# Side-chain swaps in a minibinder against a LuxR-family regulator

The target was a LuxR-family transcriptional regulator from Desulfovibrionaceae, or possibly one domain of it. Its largely helical site combined aliphatic and aromatic side chains with several lysines and arginines.

Target sequence: MNTYIEQKYEYISEKEMSCFFNENINFIKNVVSKFIFSKYVGANKNDVDEVCQEVAVKIIKNDYIAKYSSEKSSINTWLYIISRSVAVDYMRKNNRIYINVDDLDQISEPENEKIDFNFPEDILSKRQKEVVRMIFWGDLKAVEVAEQLGITSRTVRCIKHQAIQKLRRHFSAASERRVVS

Starting binder, 94 residues: PSLADYVREIISEIEKALAKEDFNRILTIQSNMPVKIGTLPYSPSDNDVIMAIHFVHWLGKNSVDDGEPVEDIKEVFELGIKIFKVRLKEIEAQ

The predicted pose of the binder on its target:
Amino acid sequence: MNTYIEQKYEYISEKEMSCFFNENINFIKNVVSKFIFSKYVGANKNDVDEVCQEVAVKIIKNDYIAKYSSEKSSINTWLYIISRSVAVDYMRKNNRIYINVDDLDQISEPENEKIDFNFPEDILSKRQKEVVRMIFWGDLKAVEVAEQLGITSRTVRCIKHQAIQKLRRHFSAASERRVVS
Amino acid sequence: PSLADYVREIISEIEKALAKEDFNRILTIQSNMPVKIGTLPYSPSDNDVIMAIHFVHWLGKNSVDDGEPVEDIKEVFELGIKIFKVRLKEIEAQ
């Protein structure tokens, strides 16, 4: 078992930090680049560079390198989430326009990494998954989702509500099986 | 404090806030979740819980930003409690 407590009081070495970024910077750049060029109008190389810089700052600030050094099997999933969260925040601050859902569906996870939202694929309909993904991954308001799907914002909220209710039923069964022994 | 301890705490706090219809408290919890988990010890076995926290955070934030009715915001956090409980059970079974 790792001794996380001991490592919390020290920064990682400059060598360990450099090694982490040498191993992972190309993955981060690829995720950021594919995401923002495929999802936002008017994005440019400077946006990629700035988002990657902010990803690095977030990783260092939260000491993620020390936390991941012994458990690499999930690092790509976490880096994908961090990179995307930072990209969305950056693009919103810079008033970039999110592109339509057809392009969203064509934007997959990086080729060598599977990102799993971790519920069975068939719980939600195709349209429900579209709406939930646009909200979760794209941070789109109902009006923006509606414009991209060619429907009303009231219909978007209805689809979101239906998706939430399906997920509630799914997780209610699993949650209720918690037994005190 | 571990991530599991934090998740148990927010389950309890969200349940109390929902029962009292204290939606300002729910919004405070929602906005703080990503920051709090960033300060806690991390293990790859925590990824599913972390994904659940981000899922509830972004869905809840979306409902708030869209000005959705309180009832719709409540449904996101009721779902969140159920997801968090399942993910905790999975961690505790390891």

The starting binder met the site mainly through its third and fourth helices. Helix 3 lay against target residues including Phe117, Ile135 and Phe136, while helix 4 followed the target helix bearing Ile164, Arg168 and Phe171. All structures and binding outcomes described here were predicted by computation, and none was measured. Each variant was made from the best design so far, called the current lead, and compared with it.

## L79G

Swapping binder Leu79 for glycine made the design far less likely to bind, by the model. From helix 4, the leucine had rested against target Ile164, Leu167 and Arg168, whereas the variant could not be placed with confidence. Glycine probably left a gap in this hydrophobic packing and may also have loosened the helix.

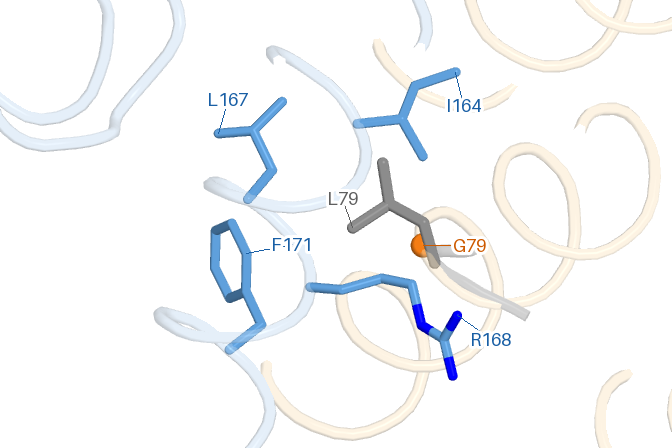
L79G laid onto the earlier pose, with the old side chain in gray, the new residue in orange and target Ile164, Leu167, Arg168 and Phe171 in blue. Here and below, any dashes link polar atoms that lie close in one sampled model; the text follows the consensus of the predictions, so the two can differ.

## I83F

The model judged I83F far less likely to bind than the current lead. Binder Ile83, one turn further along helix 4, had touched target Phe171, and no reliable pose emerged with phenylalanine there. Aromatic rings often pack well together, but this space may have been too small for another ring.

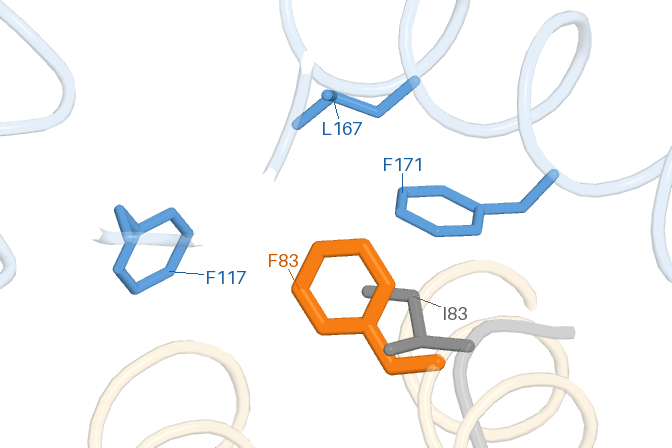
I83F laid onto the earlier pose, beside target Phe117, Leu167 and Phe171.

## N62Y

With N62Y, in helix 3, predicted binding became much less likely. Binder Asn62 had leaned on target Ile135 and hydrogen-bonded to Lys160 and the backbone of Leu140. The variant had no dependable pose, plausibly because a bulky tyrosine could not reproduce the close polar contacts of a small amide.

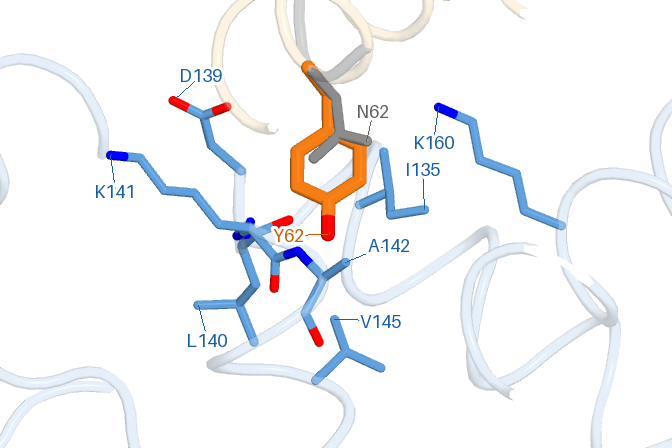
N62Y laid onto the earlier pose, among target residues including Ile135, Leu140 and Lys160.

## N62E

Glutamate at the same position left the design less likely to bind, by the model. Binder Glu62 still touched target Ile135 and formed a salt bridge with Lys160, but the bond to the Leu140 backbone was gone. The pose shifted, separating binder Trp58 and Lys61 from target Asp139, and binder Lys82 from target Phe171. The new charge pair apparently did not repay these losses.

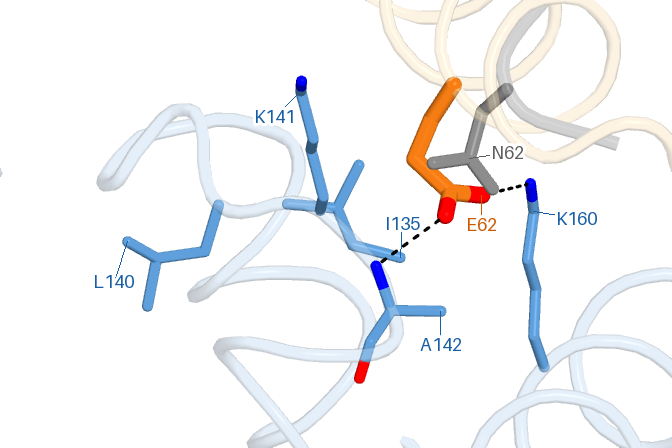
N62E with target Ile135, Leu140, Lys141, Ala142 and Lys160.

## V76S

V76S lowered the modelled likelihood of binding. Binder Val76, in helix 4, had only grazed target Ile164, and serine made no lasting contact. As the pose moved, binder Asp48 lost its hydrogen bond to target Asn118, and binder Lys61 its salt bridge to target Asp139. The valine may have helped seat the helix, although its own slight contact explained little.

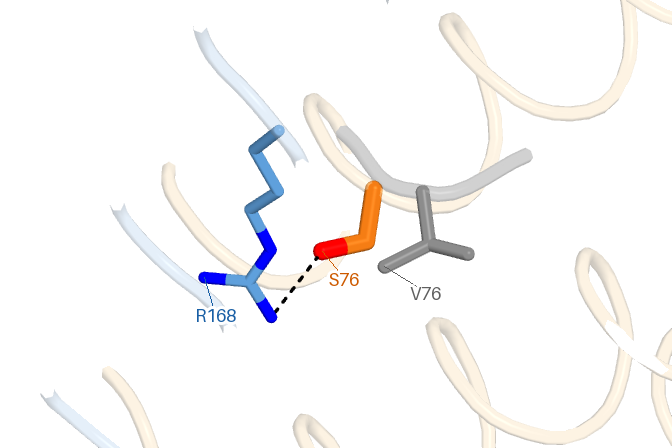
V76S near target Arg168, with the old binder laid onto the new pose.

## E68F

The E68F variant was predicted to be far less likely to bind. Binder Glu68, in the loop between helices 3 and 4, had formed a salt bridge with target Lys160. Phenylalanine offered no charge to pair with that lysine, which may explain why the model found no convincing pose.

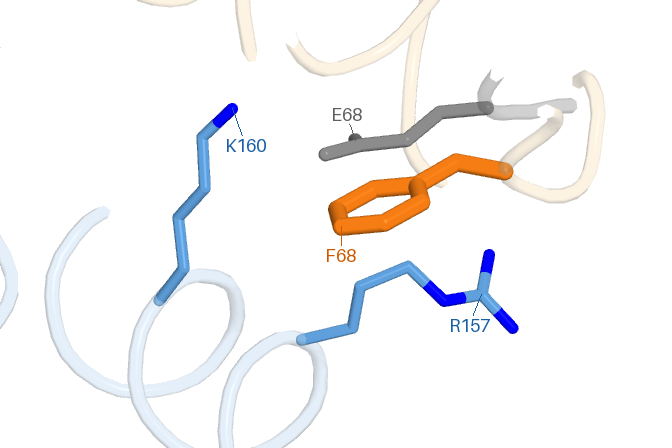
E68F laid onto the earlier pose, beside target Arg157 and Lys160.

## E68L

Leucine in place of binder Glu68 also made binding far less likely in the model, and the pose was again uncertain. Since aromatic and aliphatic replacements fared alike, the likelier cause was loss of the acidic partner for target Lys160 rather than a particular shape. The starting design remained the current lead.

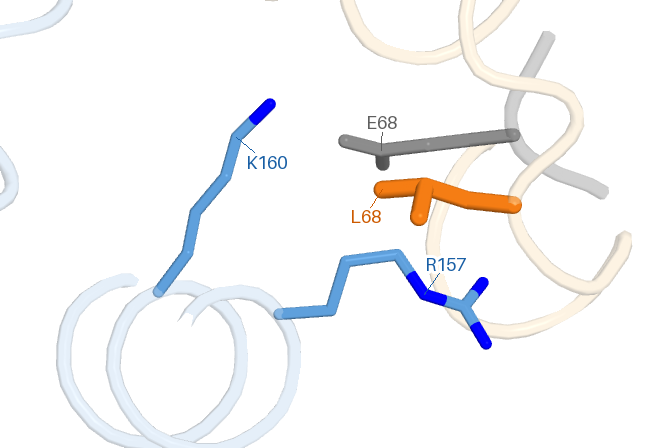
E68L laid onto the earlier pose, beside target Arg157 and Lys160.

## V35F

V35F made the design far more likely to bind, by the model. Binder Val35, in helix 2, had made no consistent contact, whereas phenylalanine reached target Tyr64 and Lys67. The pose shifted, and binder Asp46 and Asn47 gained hydrogen bonds to target Ser74 and Thr77, respectively. In exchange, binder Met51 left target Phe136 and Trp137, and binder Asn62 lost its bond to target Lys160.

The larger side chain probably helped by drawing helix 2 into the interface. This variant became the current lead.

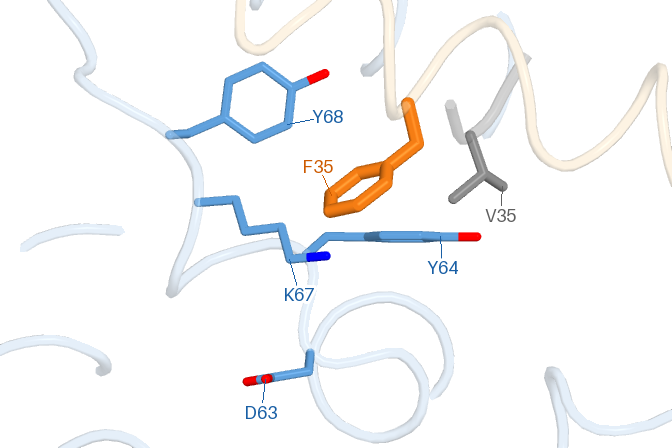
V35F near target Asp63, Tyr64, Lys67 and Tyr68, with the old binder laid onto the new pose.

## P69Q

Adding P69Q gave a design that the model considered less likely to bind. Binder Pro69, in the loop before helix 4, had just brushed target Arg157, and glutamine held no steady contact. Binder Glu90 gained a salt bridge to target Arg178, while binder Asp46 lost its bond to target Ser74. These changes did not clearly explain the result; the stiffness of proline may have supported the loop.

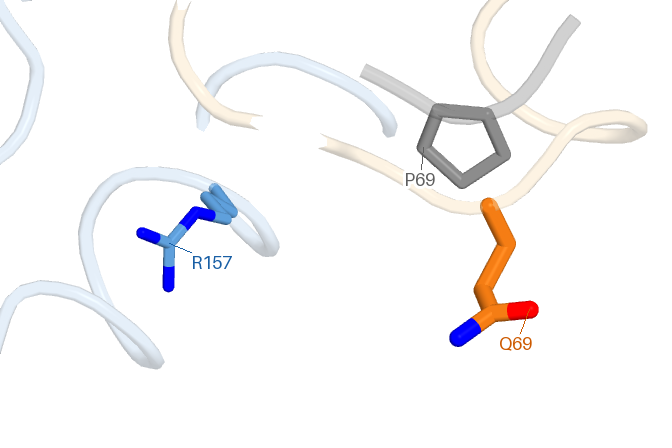
P69Q beside target Arg157.

## D66E

Predicted binding became less likely with D66E, in helix 3. In the current lead, binder Asp66 touched target Lys141, hydrogen-bonded to the Ala142 backbone and formed a salt bridge with Arg157. Glutamate kept these contacts but lost the hydrogen bond from its own backbone to Arg157. Nearby, binder Asn62 traded a bond to target Asp139 for one to Lys160. The mixed changes gave no clear cause, though the shorter acid may have fitted better.

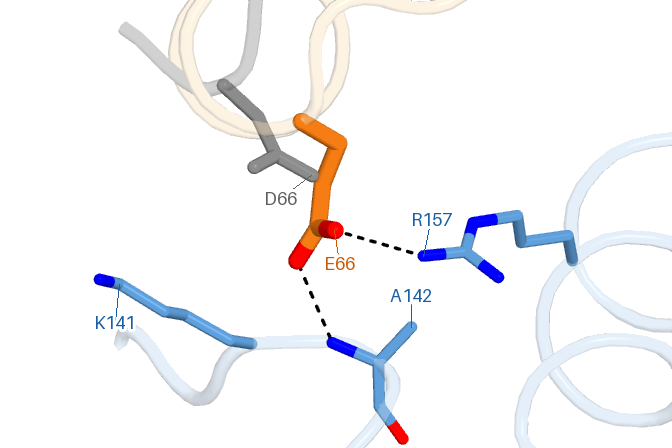
D66E with target Lys141, Ala142 and Arg157.

## D46R

The model rated D46R more likely to bind than the current lead. Binder Asp46, early in helix 3, had hydrogen-bonded to target Ser74, whereas arginine bonded to the backbone of target Ala43. The pose shifted, taking binder Asn47 and Ile50 away from target Thr77. Binder Phe35 now lay against target Lys29 and Ser33, and binder Gly38 formed a backbone-to-backbone hydrogen bond with target Lys45.

Arginine is long and readily donates hydrogen bonds to carbonyls, which may have favored this new seating. The swap was carried forward, making V35F+D46R the current lead.

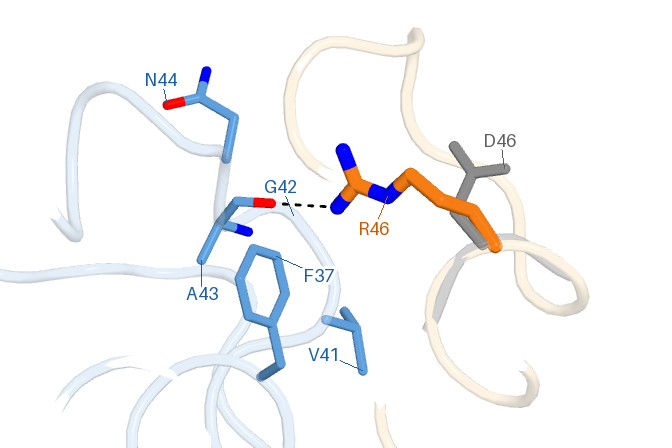
D46R near target Phe37, Val41, Gly42, Ala43 and Asn44, with the old binder laid onto the new pose.

## W58A

Swapping binder Trp58 for alanine raised the modelled likelihood of binding. From helix 3, the tryptophan had contacted target Phe27, Asn30, Val31, Lys34, Phe136 and Asp139, of which alanine retained only Phe136. Elsewhere, binder Phe55 gained packing against target Ile115, and binder Arg87 against target Asn118.

The indole may have been crowding the interface, so that removing it let other residues settle. V35F+D46R+W58A became the current lead.

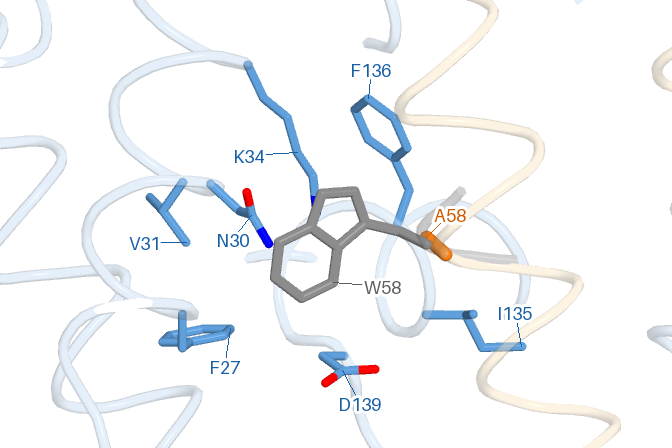
W58A among target residues including Phe27, Asn30, Lys34, Phe136 and Asp139.

## G38Y

G38Y, in helix 2, was far less likely to bind, according to the model. Tyrosine hydrogen-bonded to target Ser33 and also touched Phe37, Lys45 and Val48, but the backbone bond that binder Gly38 had made with Lys45 disappeared. Binder Phe35, Thr39 and His54 also lost contact with target Ser33, Lys45 and Asn30, respectively. Glycine probably allowed a close approach of the backbones that the ring obstructed.

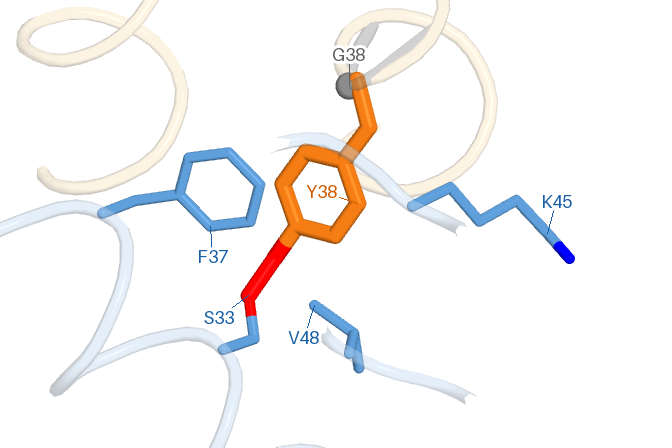
G38Y with target Ser33, Phe37, Lys45 and Val48.

## H54L

The computed likelihood of binding fell sharply with H54L. Binder His54, in helix 3, had fitted against target Asn30, Ser33, Lys34 and Phe136 and hydrogen-bonded to Ser33. Leucine kept only the packing with Ser33 and Lys34. Despite new contacts along helix 4, binder Met51 parted from target Phe37, and binder Lys61 from target Asp139. This partly polar patch seemed to suit a flat ring able to form hydrogen bonds.

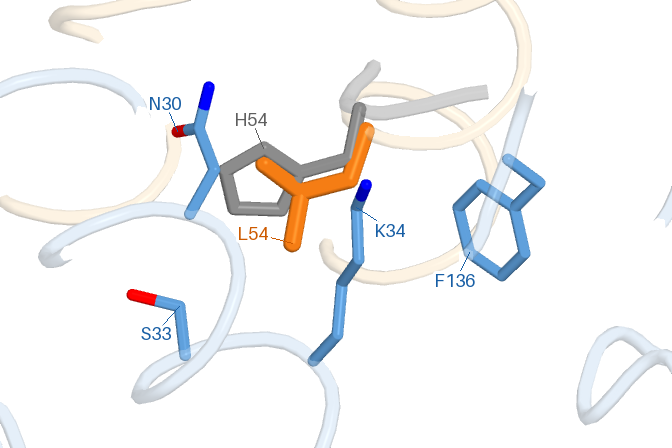
H54L with target Asn30, Ser33, Lys34 and Phe136.

## L59D

By the model, L59D left the design far less likely to bind. Binder Leu59, in helix 3, had nestled against target Ile135, Lys160 and Ile164, with its backbone hydrogen-bonded to Lys160. The variant yielded no trustworthy pose. Burying a carboxylate between isoleucines probably cost more than the nearby lysine could offset.

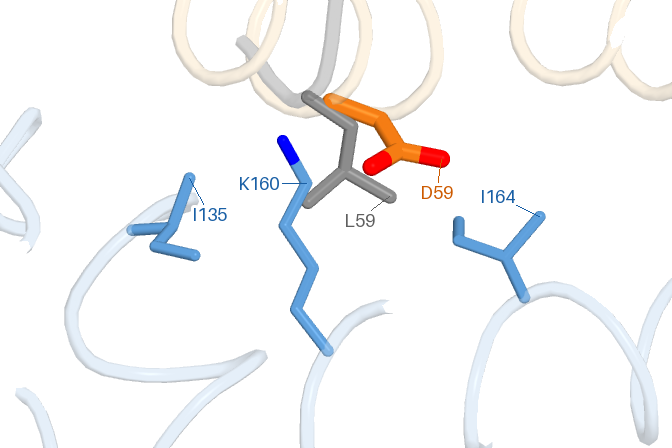
L59D laid onto the earlier pose, beside target Ile135, Lys160 and Ile164.

## The final design and the target's preferences

The best design overall was V35F+D46R+W58A, which the model found far more likely to bind than the start and placed on the target with confidence.

Final sequence: PSLADYVREIISEIEKALAKEDFNRILTIQSNMPFKIGTLPYSPSRNDVIMAIHFVHALGKNSVDDGEPVEDIKEVFELGIKIFKVRLKEIEAQ

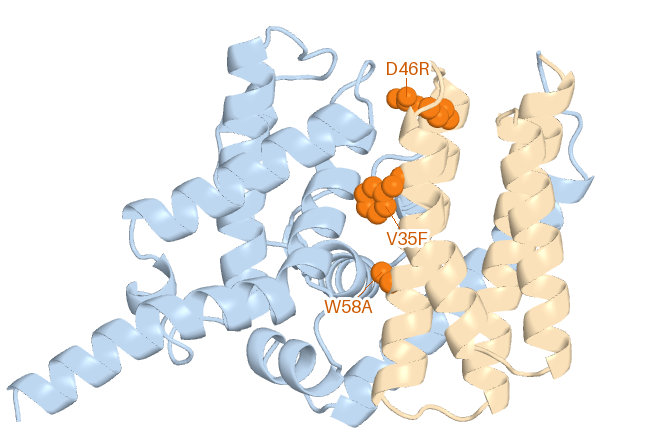
The whole final complex, with the target in pale blue, the binder in pale orange and the side chains of V35F+D46R+W58A as orange spheres.

The predictions favored a hydrophobic core on binder helices 3 and 4: leucines at 59 and 79 against target Ile135, Ile164 and Leu167, isoleucine at 83 against target Phe171, and valine at 76 alongside. Binder Met51 and Phe55 also packed broadly around target Phe136, although neither was varied. Around this core, the model preferred closely fitted polar groups, with binder His54 facing target Ser33, Asn62 facing the target's Leu140 backbone, and the acids Asp66 and Glu68 paired with target Arg157 and Lys160.

Toward the target's N-terminal region, the predictions favored an aromatic ring at binder position 35, arginine at 46, and small residues where space appeared tight, namely glycine at 38 and alanine at 58. They disfavored stripping or charging the hydrophobic core, replacing the polar residues at 54 and 68 with hydrophobic ones, lengthening the acid at 66, exchanging the loop proline at 69 for glutamine, and placing large rings at 38, 62 or 83.